The target is a flavodoxin family protein.

Target sequence: MSTLVVYSTLTGNTKKVAEAVFEAISGEKELKNVSEVEKTENFEKFDKIIFGYWVDKGDADERMKKFMAKVKNKTVGAFGTLGAKPDSDHAKRCLEKVKTFLEENGNKVEREFICRGAIDPKLLDKFRKMTAEGMTGHHAATPEAEKRWAEAAKHPNEEDFENAKRAFEGF

Starting minibinder sequence: MERLRAQVQAILEEYMELRISEEEAKRRVRRILRRFDAKLNEESGEDDVGEEDLEKIANLYLWFIEQIKAFRSYRRALRGR

Modelled complex:
Amino acid sequence: MSTLVVYSTLTGNTKKVAEAVFEAISGEKELKNVSEVEKTENFEKFDKIIFGYWVDKGDADERMKKFMAKVKNKTVGAFGTLGAKPDSDHAKRCLEKVKTFLEENGNKVEREFICRGAIDPKLLDKFRKMTAEGMTGHHAATPEAEKRWAEAAKHPNEEDFENAKRAFEGF
Amino acid sequence: MERLRAQVQAILEEYMELRISEEEAKRRVRRILRRFDAKLNEESGEDDVGEEDLEKIANLYLWFIEQIKAFRSYRRALRGR
């Protein structure tokens, strides 16, 4: 049994989790950035595929979704990283949306995982600039928002990596 | 986002034609962008709103602020004639 672990990453969070997942699985395996496989059919040779996405707009990021759309009738796993708490209702909805998307292509989704990761620092800098110019709102750089962003920045951590490994043991 | 840009540009035009104050222009633009930000948050959750859309909102606001500053400088040059 051969397994491809393919990830899409913006700031490196998803890559770090993908590395932990890769360590946890057995047999013939390869670890690839989606950019290395998205333009070819090389993924077809693998018996199993594990997808690693970052959450954007409550769903897997668009680059990974485009790749997922090409994969049909395989045994698959999926994991994501997001800025929100992984046990929230929102995280559960993201997981279900990705699972449904993969199942619509005839895939058997055997494993899922999601954990927290840091928000893009470049985006946070823009929020800070916007706030300095008098903008307010939910995404303004208030003390409360800075606390949320700082808490997310502690992830992914060793506990997250161990949880990812457990989720994919025996895959 | 194209509708949002058009709304911001219309407010900027009123300011540049001296029909509203700088502060009123800022207030109106902030209100429109806050309303849109709140709508995105309702649909996506607290920390999970699309980063691309949020970046576009931030860029539009900062662009607007730059236009305000440029017009202020232009007015000073005209007064110096």

The structures and binding outcomes below are all computed predictions, not measurements.

## I65R

The first mutation replaced binder Ile65, which lay in helix 3 against target Glu133. The predicted effect on affinity was detrimental, so the starting design remained the reference. Arg65 formed a salt bridge and a hydrogen bond with Glu133, but binder Arg30 lost its own bond to that residue's backbone and its packing against target Gly134. The two arginines may have competed for one site.

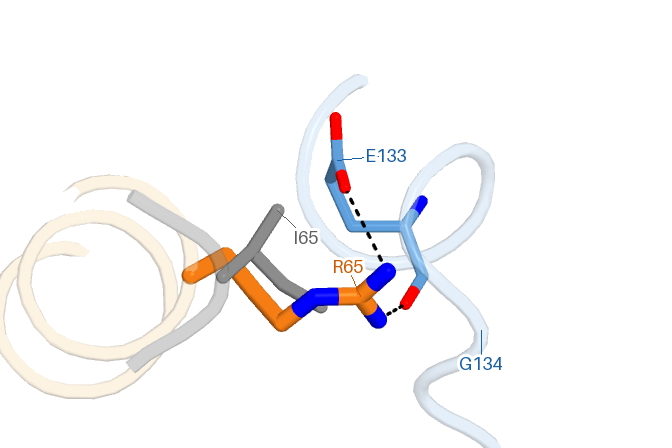
I65R beside target Glu133 and Gly134, with the old side chain gray, the new one orange and target residues blue. The close-ups each come from a single predicted structure, whose polar contacts are dashed; the discussion ignores those that don't recur across predictions.

## L33Y+E52Y

Binder Leu33, in helix 2, touched target Met135, while Glu52 in helix 3 had no steady partner. L33Y+E52Y was predicted to leave binding about unchanged and was not kept. Tyr33 reached target Met130 as well as Met135, but binder Arg34 lost contact with Met135, perhaps cancelling the gain. Tyr52 only grazed target Asp56.

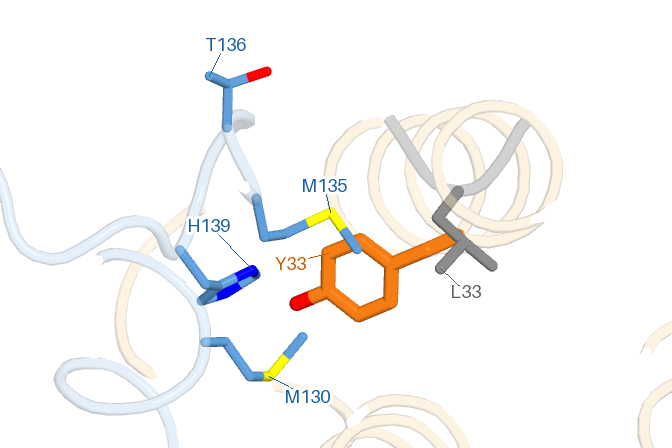
L33Y with target Met130, Met135, Thr136 and His139.

## R30K+D37Y+E52T+A58V

In binder helix 2, Arg30 hydrogen-bonded to the backbone of target Glu133 and Gly134, and Asp37 to target His138 and His139. In helix 3, Glu52 was free and Ala58 brushed target Lys126 and Met130. In silico, this variant's affinity fell far below that of the reference. It could not be placed reliably on the target, so contacts offer no explanation, though losing the Asp37 bonds or crowding position 58 is a plausible cause.

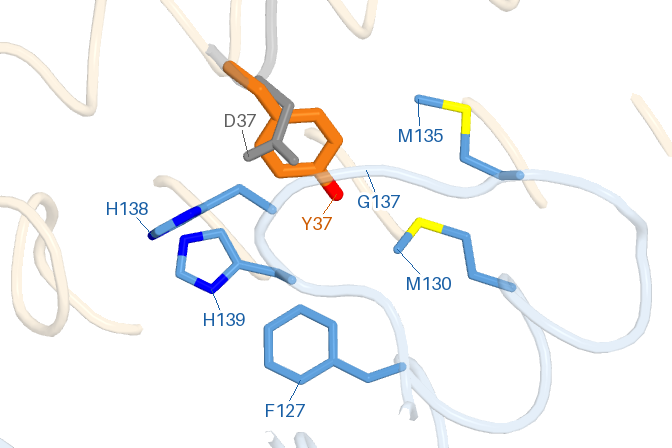
D37Y with target Phe127, Met135, His138 and His139.

## D47N+E51Q+E55L+I65L

Asp47, in the binder's loop, formed a salt bridge with target Arg148. Along helix 3, Glu51 and Glu55 touched target Leu123, Glu55 also paired with target Lys126, and Ile65 met target Glu133. Our model suggested that these mutations hindered recognition. The new residues kept their neighbours, and Asn47 hydrogen-bonded to Arg148, but both salt bridges vanished, as did one between binder Lys69 and Glu133. Lost charge pairing probably outweighed the added packing.

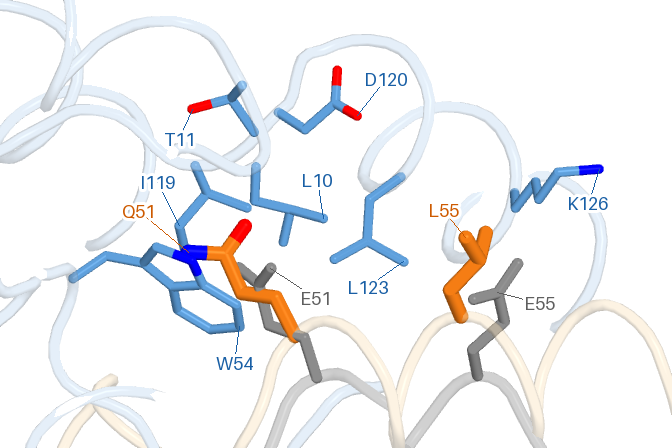
E51Q+E55L with target Leu10, Asp120, Leu123 and Lys126.

## S44T+D48N+G50R+K69S

Binder Ser44, in helix 2, and Asp48, in the loop, both hydrogen-bonded to target His90. Binder Gly50 skimmed target Asp56 and Lys57, and Lys69 paired with target Glu133. Evaluating this variant computationally suggested poorer binding. Asn48 made only glancing contact with target Ala84, and the other new residues found no steady partner. Binder Asp47 and Asp53 also lost their salt bridges, suggesting a general loosening around the loop.

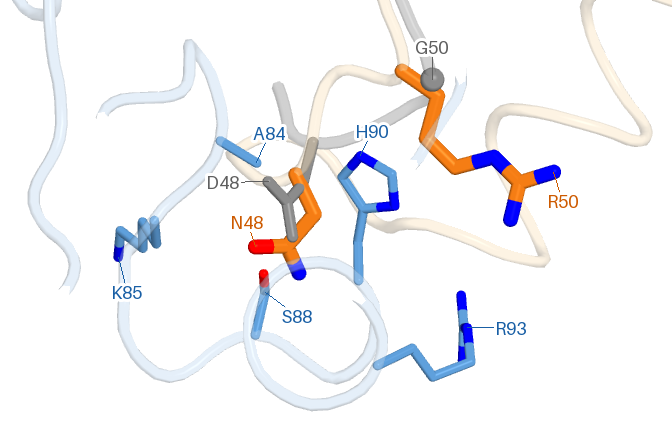
D48N+G50R near target Ala84, His90 and Arg93, with the old binder laid onto the new pose.

## V49D

Val49, in the binder's loop, rested against target His139. The predicted effect of V49D on affinity was beneficial, and this variant became the reference. Asp49 hydrogen-bonded to target His90 and the backbone of target Lys57 and Gly58. Binder Asp48 gave up His90 and engaged target Ile119 and Arg148. A short carboxylate is a good acceptor for backbone amides, which apparently outweighed the like charge of nearby target Asp56.

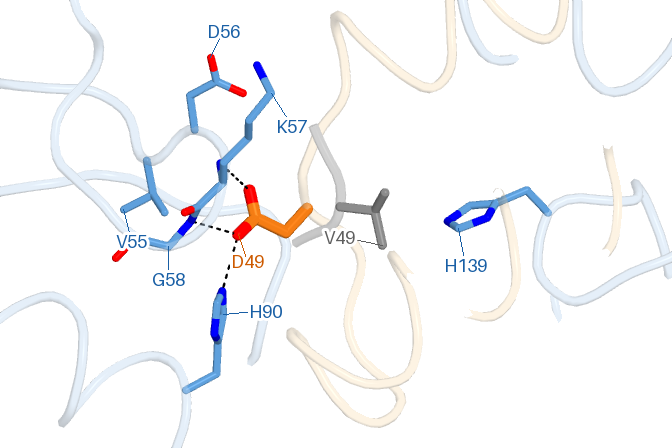
V49D with target Asp56, Lys57, Gly58, His90 and His139.

## D47V+D49I

In the new reference, binder Asp47 touched target Ala84, and Asp49 bonded to target Lys57, Gly58 and His90. D47V+D49I was predicted to weaken binding. Ile49 settled against target His139, much as valine had, and Val47 hardly reached the target. Losing the hydrogen bonds at position 49 is the likely cost, although the two mutations were not separated.

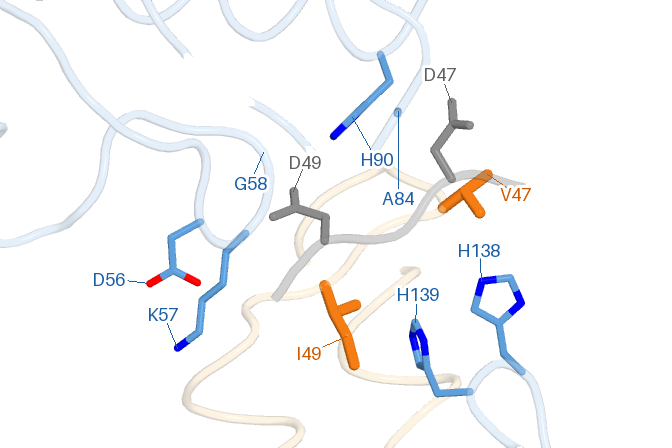
D47V+D49I with target Lys57, Ala84, His90 and His139.

## D49S+I57M

Here binder Asp49 became serine, and Ile57, a helix 3 residue just within reach of target Met130, became methionine. In silico, affinity was on par with the reference, which stayed in place. Ser49 hydrogen-bonded to target His139 instead of the aspartate's partners, and Met57 packed against Met130. Either another small polar residue can serve at position 49, or the methionine made up for a loss.

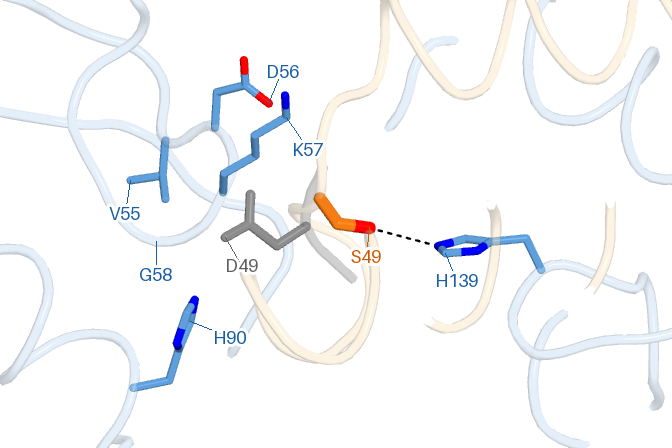
D49S with target Lys57, Gly58, His90 and His139.

## E46N+D49S+E55Y+A58L

In the binder's loop, Glu46 lightly touched target His138 and Arg148, and Asp49 held its hydrogen bonds. In helix 3, Glu55 paired with target Lys126, and Ala58 now sat against target Lys126 and Met130. Our model suggested that this combination severely hindered recognition, and it gave no trustworthy binding geometry. Since Ser49 had been tolerated alongside Met57, suspicion falls more on the other mutations, particularly the added bulk in helix 3.

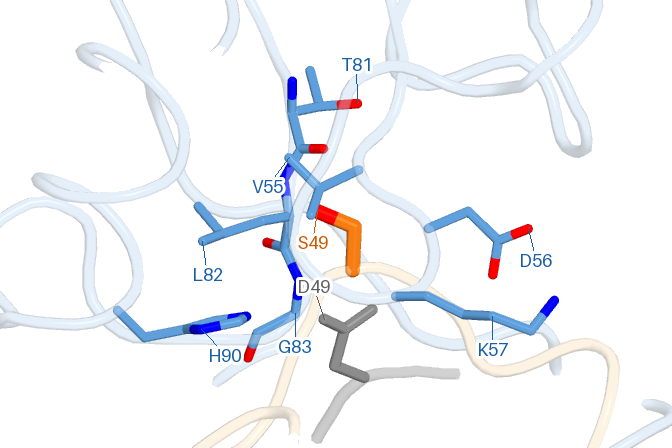
D49S near target Val55, Asp56, Lys57 and His90, with the variant laid onto the earlier design's pose.

## E51K+A58E

Binder Glu51 hydrogen-bonded to the backbone of target Asp120 and touched target Leu123, while Ala58 lay against target Lys126 and Met130. The calculation for E51K+A58E pointed to much poorer binding, with a placement too uncertain to read contacts from. Reversing the charge at position 51 may have mattered. This was also another replacement of Ala58 accompanied by a large drop, hinting at limited room there.

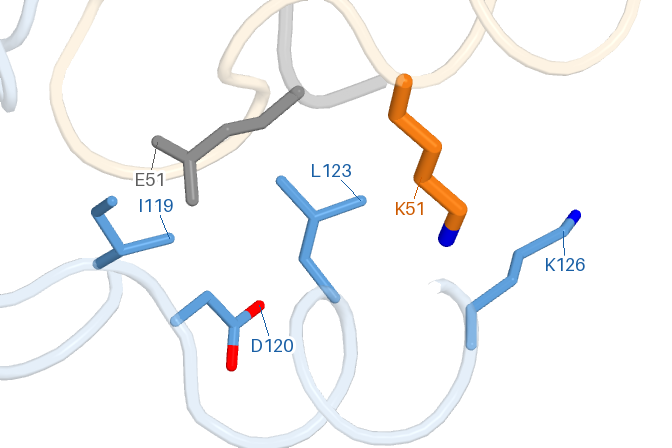
E51K with target Ile119, Asp120, Leu123 and Lys126.

## D48N+L62Q

Binder Asp48 paired with target Arg148, hydrogen-bonded to target His139 and touched target Ile119. Leu62, in helix 3, covered target Lys129 and Met130. The expected effect on affinity was strongly detrimental. Asn48 retained only Ile119, and Gln62 only Met130. Asparagine has nearly the shape of aspartate, so the missing charge is a reasonable suspect, though the lost hydrophobic surface at position 62 could share the blame.

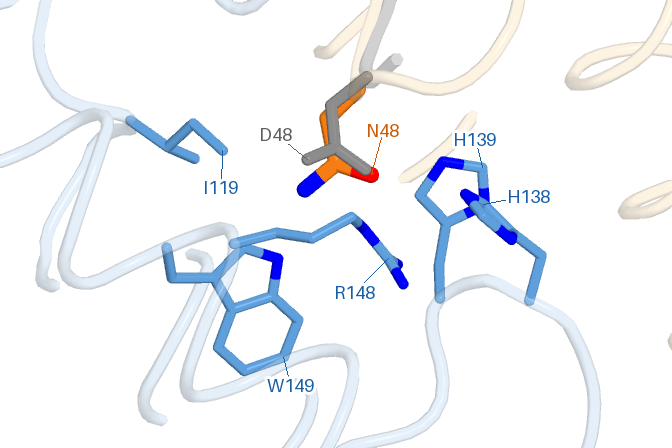
D48N with target Ile119, His139, Arg148 and Trp149.

## R30L+L33I

Binder Arg30 bonded to the backbone of target Glu133 and Gly134 and, like Leu33, leaned on target Met135. R30L+L33I was predicted to leave binding essentially unchanged and was not carried forward. Both new side chains still packed against Met135, and Leu30 also against Gly134. The arginine's hydrogen bonds therefore seemed dispensable in this setting.

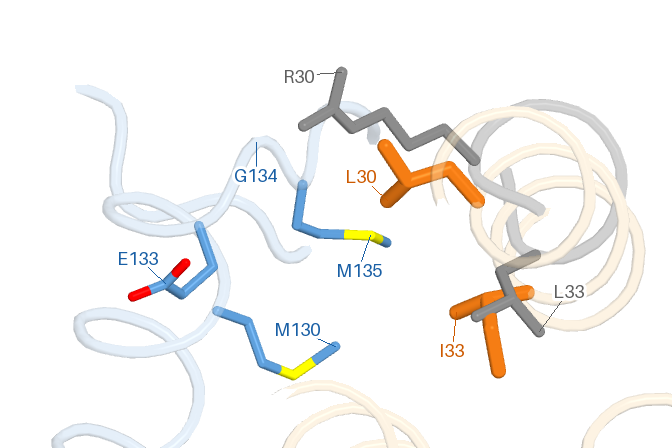
R30L+L33I with target Met130, Glu133, Gly134 and Met135.

## E46Y+D47P

In the binder's loop, Glu46 made only marginal contact with target His138 and Arg148, and Asp47 rested on target Ala84. In silico, the E46Y+D47P variant's affinity improved greatly, and it became the reference. Tyr46 lay against target Gly83, Ala84 and His90, and Pro47 against Arg148. Elsewhere, binder Leu40 reached target Lys57, and binder Glu51 and Glu52 reached target Leu10. The aromatic ring probably covered underused surface while proline stiffened the loop, but their separate contributions are unknown.

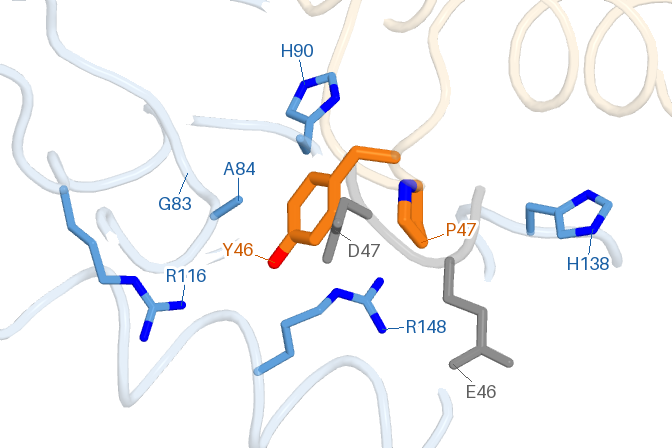
E46Y+D47P near target Gly83, Ala84, His90 and Arg148, with the old binder laid onto the new pose.

## L54Y

Leu54, in binder helix 3, nestled against target Phe127 and His139. Our model suggested that L54Y hindered recognition. Tyr54 kept both partners, but target Lys57 lost its contact with binder Leu40 and its backbone hydrogen bond to binder Asp49. The larger ring may have fitted only by shifting neighbouring parts of the interface.

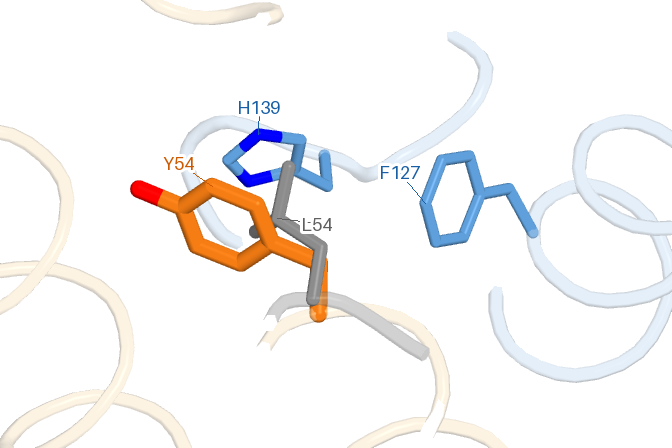
L54Y with target Phe127 and His139.

## D37E

Binder Asp37 hydrogen-bonded to and packed against target His138 and His139. Modelling D37E suggested about the same binding, so aspartate was retained. The longer glutamate made only faint contacts, while binder Glu51 regained its bond to the backbone of target Asp120. The contacts do not readily explain why losing the histidine bonds cost so little.

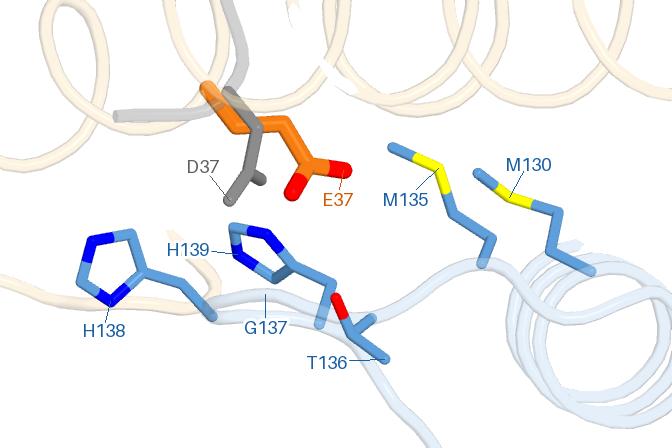
D37E with target Met130, Met135, His138 and His139.

## R30H+E51Q+E52K+E55N

Binder Arg30 bonded to the backbone of target Glu133. In helix 3, Glu51 touched target Leu10 and Leu123, Glu52 touched target Leu10 and Trp54 close to the like-charged target Asp56, and Glu55 paired with target Lys126. Together these mutations were predicted to strengthen binding, and the variant became the reference.

His30 preserved the packing against target Gly134 and Met135. Gln51 added target Ile119 and a bond to the backbone of target Asp120, Lys52 lay against Trp54, and Asn55 held Lys126 through a hydrogen bond. Relief of the repulsion near Asp56 and a closer fit at position 51 are plausible reasons, but no single mutation can be credited.

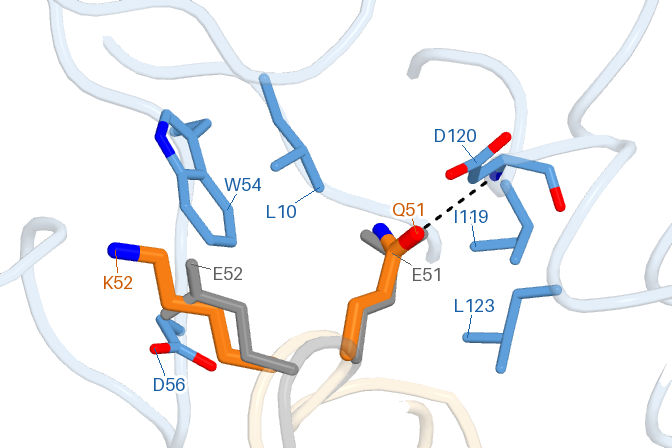
E51Q+E52K with target Leu10, Trp54, Asp56, Ile119, Asp120 and Leu123.

## What this target wants from a binder

The best design carried R30H+E46Y+D47P+V49D+E51Q+E52K+E55N. It was predicted to bind far better than the starting design, with a confidently modelled interface.

Final sequence: MERLRAQVQAILEEYMELRISEEEAKRRVHRILRRFDAKLNEESGYPDDGQKDLNKIANLYLWFIEQIKAFRSYRRALRGR

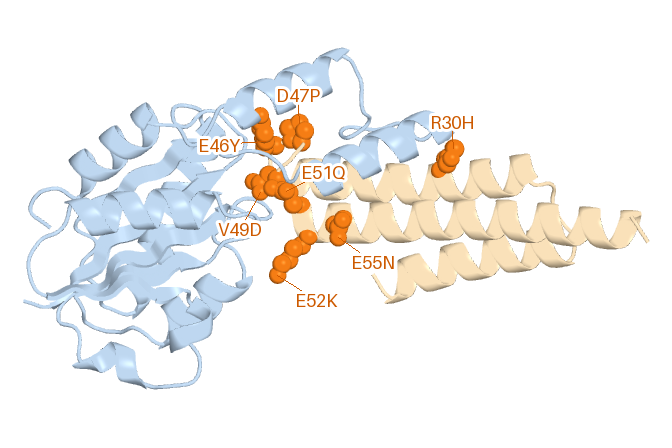
The final complex, with the target pale blue, the binder pale orange and side chains that differ from the start as orange spheres.

The predictions put the most weight on the binder's loop. They favor tyrosine at 46 together with proline at 47, covering target Gly83, Ala84, His90 and Arg148. They also favor aspartate at 48, paired with Arg148, since both variants containing Asn48 fared worse, though each had other mutations. Position 49 appears to need a small hydrogen-bonding side chain rather than a hydrophobic one, with aspartate the best supported.

In binder helix 3, the predictions favor leucine over tyrosine at 54, against target Phe127 and His139, and they prefer Gln51, Lys52 and Asn55, tested as a set with His30, to three glutamates. Ala58 and Leu62 look worth keeping against target Lys126 and its neighbours, although neither was changed alone. Helix 2 was more tolerant, accepting several side chains at 30 and 33 that still packed against target Met135, and either acid at 37.

The modelled results argue against enlarging binder position 58, placing arginine at 65, or removing several salt bridges at once. They also caution against judging a mutation by its own contacts, because a side chain that looks well placed can cost the binder interactions elsewhere.